# A minibinder against ribonuclease VapC

The starting design is a 68-residue helical minibinder, modelled with its first and third helices lying against the archaeal ribonuclease VapC.

Target sequence: MAEEKILVLDASVAVKWFNPEPLRDKALEIRESFVEGKIQLEAPSLLPYELGNALRYNPKFGIEEVEASVAAMEDLQLTLHEFRGALAHEAVETAYRLGITLYDAAYVALASLRGGVLYSADDELVRRASRENVLHLSEYES

Starting design: MSRRQRRRRRKKQREKLKIMFDLLDLLPSDTPEENLEALQALEKSGGFGYFLRAAIEAFIRKIERLKQ

Computed backbone of the complex, before any changes:
Amino acid sequence: MAEEKILVLDASVAVKWFNPEPLRDKALEIRESFVEGKIQLEAPSLLPYELGNALRYNPKFGIEEVEASVAAMEDLQLTLHEFRGALAHEAVETAYRLGITLYDAAYVALASLRGGVLYSADDELVRRASRENVLHLSEYES
Amino acid sequence: MSRRQRRRRRKKQREKLKIMFDLLDLLPSDTPEENLEALQALEKSGGFGYFLRAAIEAFIRKIERLKQ
Repeated sequence: MAEEKILVLDASVAVKWFNPEPLRDKALEIRESFVEGKIQLEAPSLLPYELGNALRYNPKFGIEEVEASVAAMEDLQLTLHEFRGALAHEAVETAYRLGITLYDAAYVALASLRGGVLYSADDELVRRASRENVLHLSEYES
Repeated sequence: MSRRQRRRRRKKQREKLKIMFDLLDLLPSDTPEENLEALQALEKSGGFGYFLRAAIEAFIRKIERLKQ
């Protein structure tokens, strides 16, 4: 009855909601599925920082556009997970196992702990996490 | 909260999210004056808080930059 899929959202996907980039169509499918209530979106609490920073250096985004985008992200009310407890422990183990940064490992670990999937447009992350609950954004089907 | 109240809340949230993303898809914009007028009309309807104010200020500032 409750068939809610948990997807972990990272900045490589979220940024495509705000800026034209390759695979924006797939990112918009995830956005639409979330808006329609077909999936749950979760992320480490790092996500808003990464999104804001990515837009900060986009020449089409001035201070007001970045502020509006970050405010919209807050209004989404995503389930954000703090770096502590089980997530912190799993993220550290994941970082060493996969040879990736702790920042990336937080997303991978969250997907494992929540029984969800991370769809990412970061080719290197997807390659290194090929045995994890991680798929490339191009593989998303709504 | 009743099942019917929960459905109404979810429907209202979905409508808000659709509007919010429609506004965000206007940023950045080549026609900021027209988009500003629409945003200000929407602000009068209420319900969007500081996100809508931030979006309005973005278009005002873009208009000012284009006049330089």

On the binder's helix 1, L17, M20, F21 and L24 cover a largely hydrophobic patch formed by target W17, F18, V35, A72 and L76. Binder R14 rests against target V35 and E36, and binder D25 forms salt bridges with target R24 and R31. Binder Y50, in a loop, and F51, A54 and A58, in helix 3, follow the target helix that carries E64, E65, A68, A71 and A72. Binder R61 and R65 pair with target E64 and E65, respectively.

All structures and outcomes here are model predictions rather than measurements, and experiments might show something different. Each variant is made from the running best and compared with it, beginning with the starting design.

Variant 1. A55→V leaves predicted binding about where it was. Binder A55, in helix 3, only grazes target A68. Valine adds hydrophobic bulk that could in principle tighten this contact, but the variant cannot be placed on the target with confidence, so there is no evidence that it does. Alanine is kept.

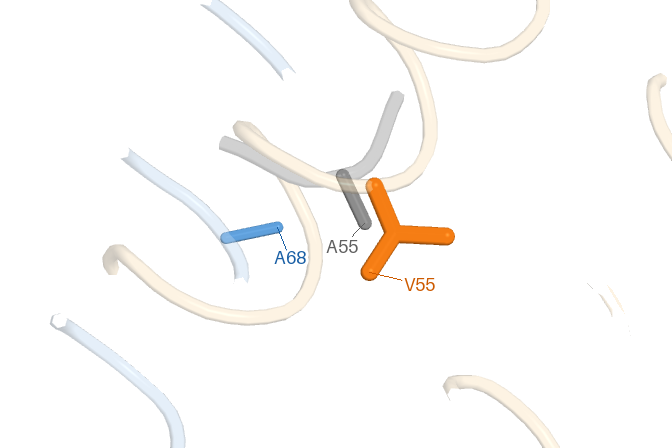
A55→V beside target A68, with the old side chain in gray, the new one in orange and the target's residues in blue. The close-ups each come from a single predicted structure, whose polar contacts are dashed; the text follows the consensus of the predictions, so the two can differ.

Variant 2. L27→S underperforms the running best in silico. Binder L27 lies on helix 1 and lightly touches target E65 and A68, while the serine variant has no dependable bound position. Such light contact hardly explains the loss by itself. A small polar side chain may remove hydrophobic cover at the edge of the interface, or weaken the binder's own packing.

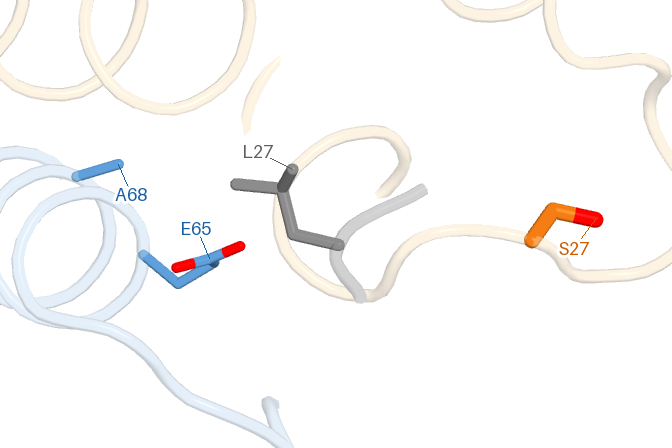
L27→S near target E65 and A68, with the variant superimposed on the earlier design's pose.

Variant 3. K62→Y is expected to hurt binding. Binder K62, in helix 3, just reaches target E65, and where tyrosine would sit is uncertain. The substitution removes a positive charge beside an acidic stretch of the target. A flexible lysine probably suits that surface better than a neutral ring, even without a close ion pair.

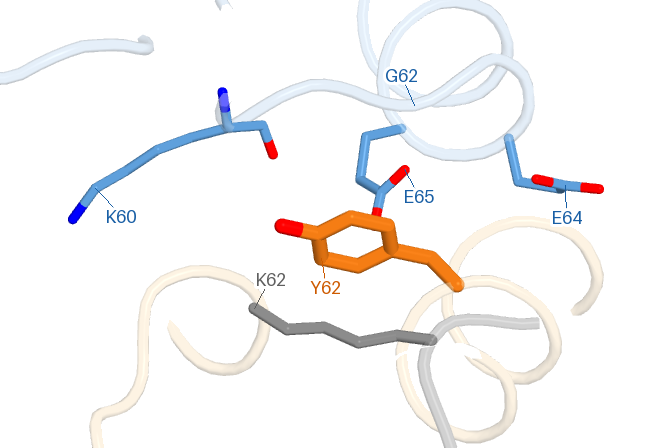
K62→Y with target K60, G62, E64 and E65, the variant overlaid on the earlier design's pose.

Variant 4. R61→Q gives a poorer predicted binder. Binder R61, also in helix 3, lies against target E64 and forms a salt bridge with it. Glutamine can donate hydrogen bonds but is shorter and uncharged, so losing the ion pair is a likely cause. The model does not settle on a complex for this variant.

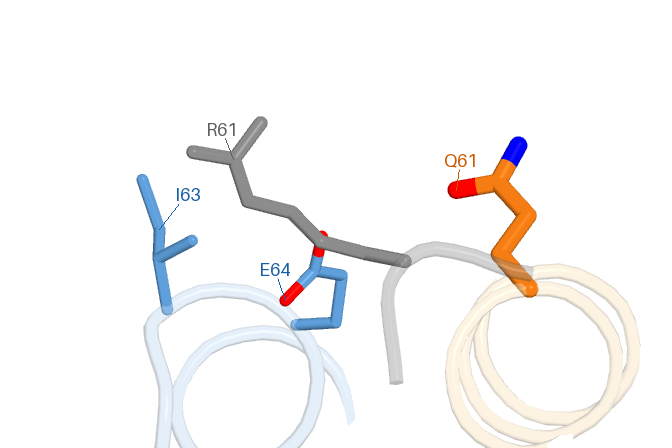
R61→Q shown with target I63 and E64.

Variant 5. With F21→L, the design underperforms in silico. Binder F21 sits in the middle of helix 1's contact face, its ring nestled among target W17, R31, V35 and L76. Leucine stays hydrophobic but lacks the broad, flat surface of phenylalanine, and may be unable to span these residues. Its own contacts cannot be assigned reliably.

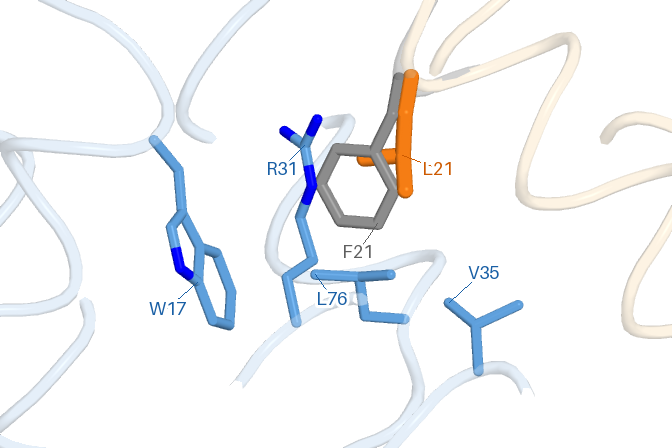
F21→L among target W17, R31, V35 and L76.

Variant 6. R14→K makes no appreciable difference to predicted binding. Binder R14, earlier in helix 1, leans on target V35 and E36. Lysine retains a long aliphatic stem and a positive charge, which may be all this position needs, although the variant's placement is too uncertain to confirm that. The running best keeps arginine.

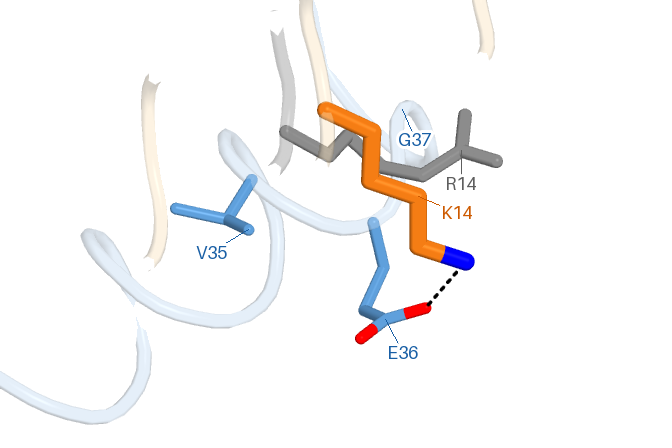
R14→K next to target V35, E36 and G37.

Variant 7. L24→Y is a poorer predicted binder than the running best. Binder L24, one helical turn beyond F21, fits against target F18 and A72. No trustworthy arrangement emerges for tyrosine. Its longer, rigid side chain may crowd this site, and its hydroxyl would be costly to bury against nonpolar residues.

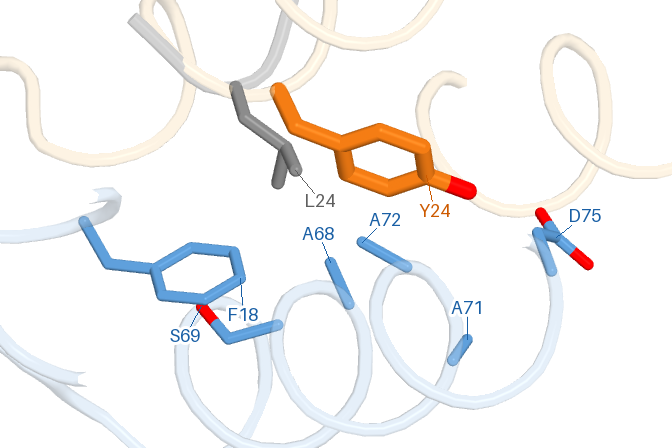
L24→Y with target F18, A68, S69, A71, A72 and D75.

Variant 8. F21→Y is expected to hurt. The ring that meets target W17, R31, V35 and L76 is preserved, and the only addition is a hydroxyl at its tip. The variant's docking is unresolved, but the outcome suggests that being aromatic is not enough. The site may lack either room or a hydrogen-bonding partner for the extra group.

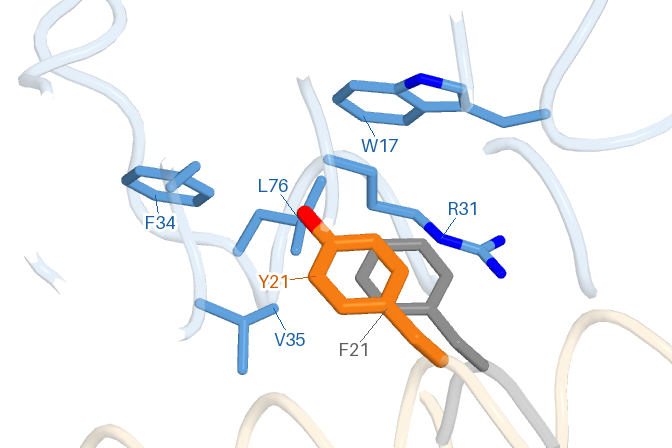
F21→Y surrounded by target W17, R31, F34, V35 and L76.

Variant 9. F21→M underperforms in silico and yields no well-defined complex. Methionine is hydrophobic and can bend to fit irregular surfaces, but it is slimmer than phenylalanine and gives up flexibility when buried. As with leucine, it probably cannot reproduce the ring's fit between target W17, R31, V35 and L76.

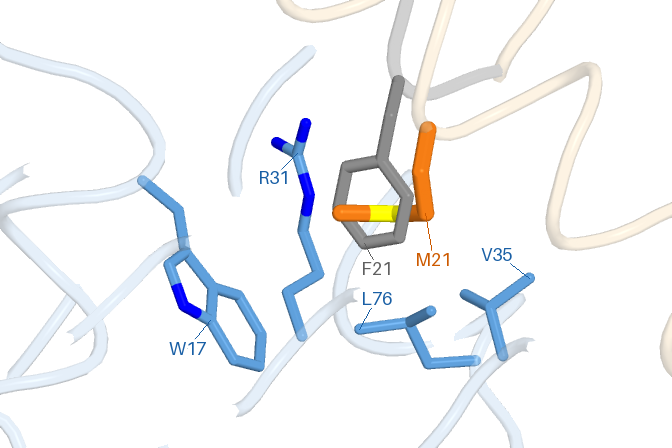
F21→M with target W17, R31, V35 and L76.

Variant 10. R61→F lowers predicted binding. Phenylalanine offers packing surface but cannot replace the salt bridge between binder R61 and target E64, and its position on the target is unclear. Since both a polar and a hydrophobic neutral residue fall short here, the positive charge appears to be what matters in the starting arrangement.

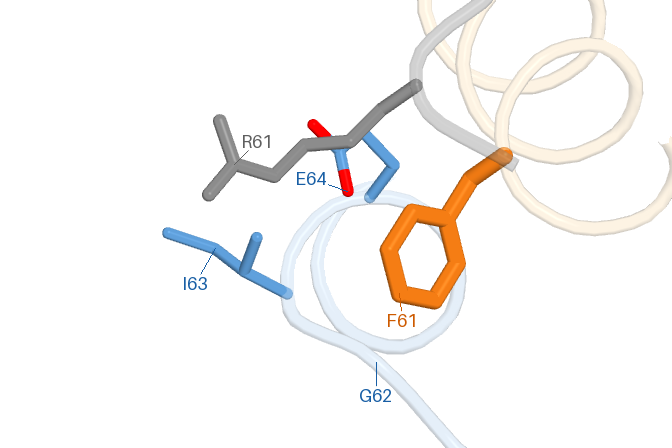
R61→F near target G62, I63 and E64.

Variant 11. L17→I performs about as well as the running best in silico. Binder L17, on helix 1, rests on target L76. Isoleucine has the same size and similar hydrophobicity with different branching, so this position may be less particular about shape than position 21. With no reliable model of the new contacts, that remains a guess. Leucine stays.

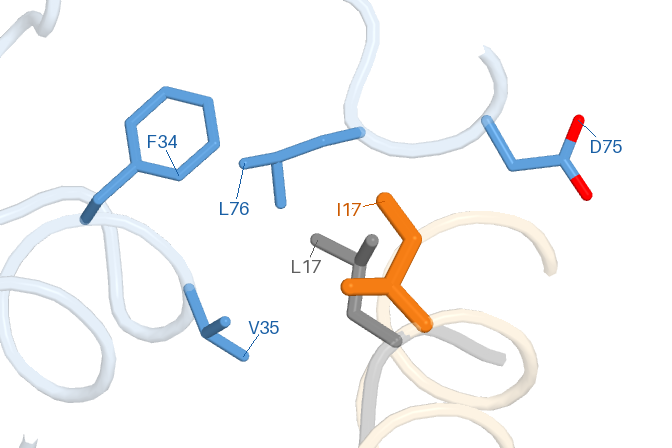
L17→I alongside target F34, V35, D75 and L76.

Variant 12. A54→I is expected neither to help nor to hurt. Binder A54, in helix 3, sits against target A68, whereas isoleucine contacts target E67 and A71. The larger side chain is accommodated, but it seems to exchange one shallow contact for others without a net gain. The substitution is not carried forward.

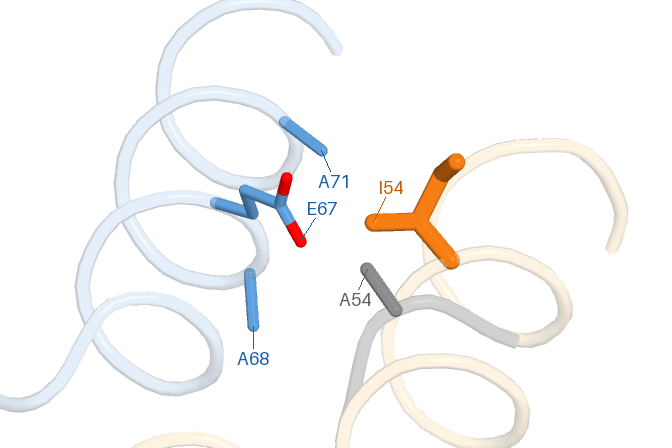
A54→I with target E67, A68 and A71.

Variant 13. F21→A makes the design a poorer predicted binder. Cutting the side chain back to a methyl group removes the ring that contacts target W17, R31, V35 and L76, and the bound position becomes uncertain. Together with leucine, tyrosine and methionine, this suggests that the site selects for phenylalanine's particular size, shape and nonpolar character.

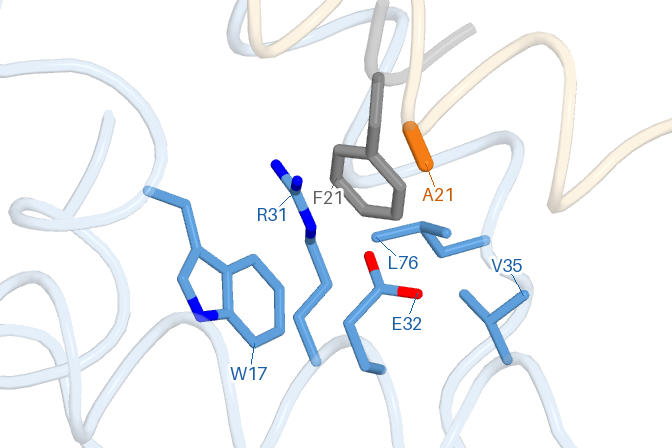
F21→A with target W17, R31, E32, V35 and L76.

Variant 14. A55→E underperforms the running best in silico. In place of the binder alanine that brushes target A68, it puts a carboxylate facing a helix already rich in acidic residues. The model gives no firm placement from which to identify a clash. Because valine is tolerated, the charge or the greater length of glutamate is the more plausible problem.

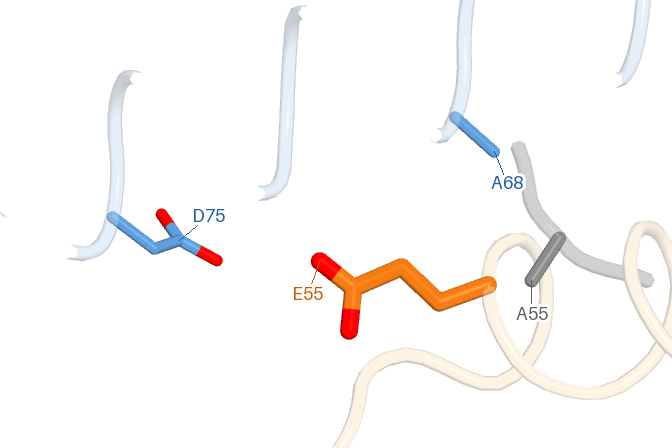
A55→E shown with target A68 and D75.

Variant 15. P28→S outperforms the running best in silico by a large margin. Binder P28, at the end of helix 1, has no persistent contact with the target, whereas serine nestles against target F18 and F61. Elsewhere, binder D30 gains a salt bridge with target K60, and binder L52 comes to rest on target A71 and A72. Binder D25 loses its salt bridge with target R24, binder Y50 leaves target A71, and binder F51 leaves target A72. Such widespread changes suggest that the binder reseats itself. Proline restricts the backbone and has no amide hydrogen, so replacing it may let the helix end and the following loop settle closer to the target. This variant becomes the running best.

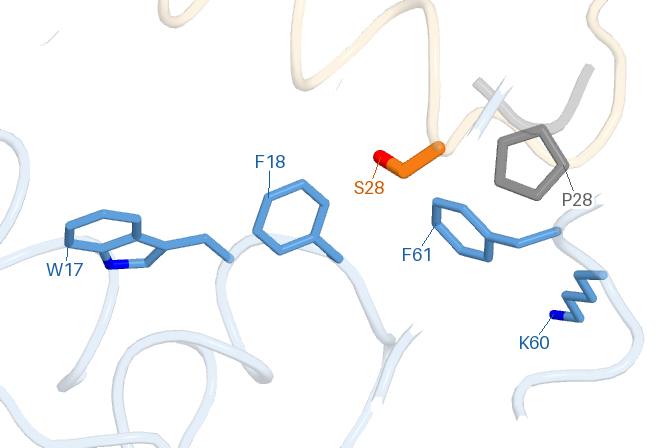
P28→S with target W17, F18, K60 and F61.

Variant 16. F51→P, added to P28→S, gives a better predicted binder. In the running best, binder F51 near the start of helix 3 only skims target A71, and proline makes no lasting target contact, so direct contacts do not explain the gain. Proline is often well suited to the first turn of a helix and might help position neighbouring binder L52. The substitution is kept.

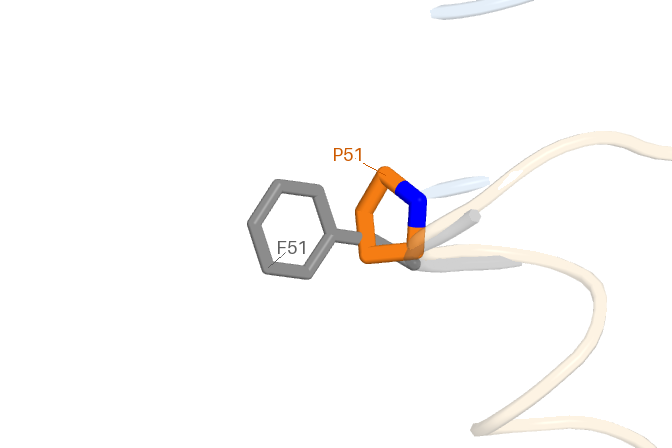
F51→P, with no target residue close enough to be drawn.

The overall best design is P28→S + F51→P. It is a far better predicted binder than the starting design, and its interface is modelled with confidence.

Final design: MSRRQRRRRRKKQREKLKIMFDLLDLLSSDTPEENLEALQALEKSGGFGYPLRAAIEAFIRKIERLKQ

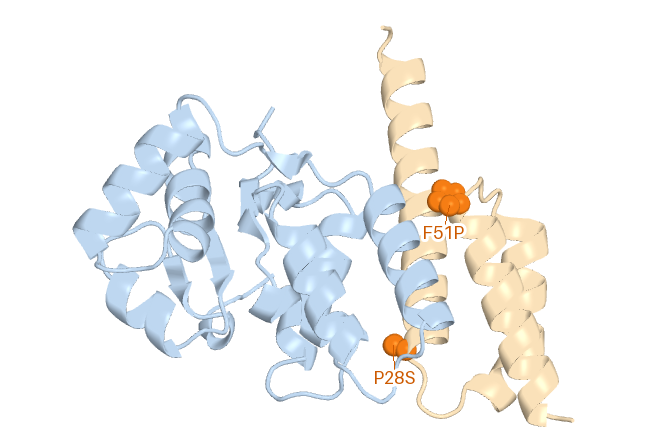
The whole final complex, with the target in pale blue, the binder in pale orange and the side chains that differ from the start as orange spheres.

Against this target, the predictions favor a hydrophobic face on binder helix 1, centred on phenylalanine at position 21. In the final model that ring meets target W17, R31, F34, V35 and L76. Around it, binder L17 covers target F34 and V35, M20 covers target A72, D75 and L76, L24 meets target F18 and A72, and L27 lies on target A68. Serine is favored over proline at binder position 28, next to target F18 and F61. On helix 3, proline is favored at 51, while binder L52, A55 and F59 provide nonpolar contact along the target helix from E64 to A72.

At the rim, the models favor complementary charges. Binder D25 pairs with target R31 and binder D30 with target K60, while binder K16 hydrogen-bonds to target Q77 and the backbone of D75. Target E64 and E65 call for basic partners: binder R61 and R65 at the start, and K62 and R65 in the final design.

The substitutions to avoid, all assessed on the starting design, are leucine, methionine, tyrosine or alanine at binder position 21, tyrosine at 24, serine at 27, glutamate at 55, and the neutral replacements tried at 61 and 62. Lysine at 14, isoleucine at 17 or 54, and valine at 55 appear tolerated but bring no predicted advantage.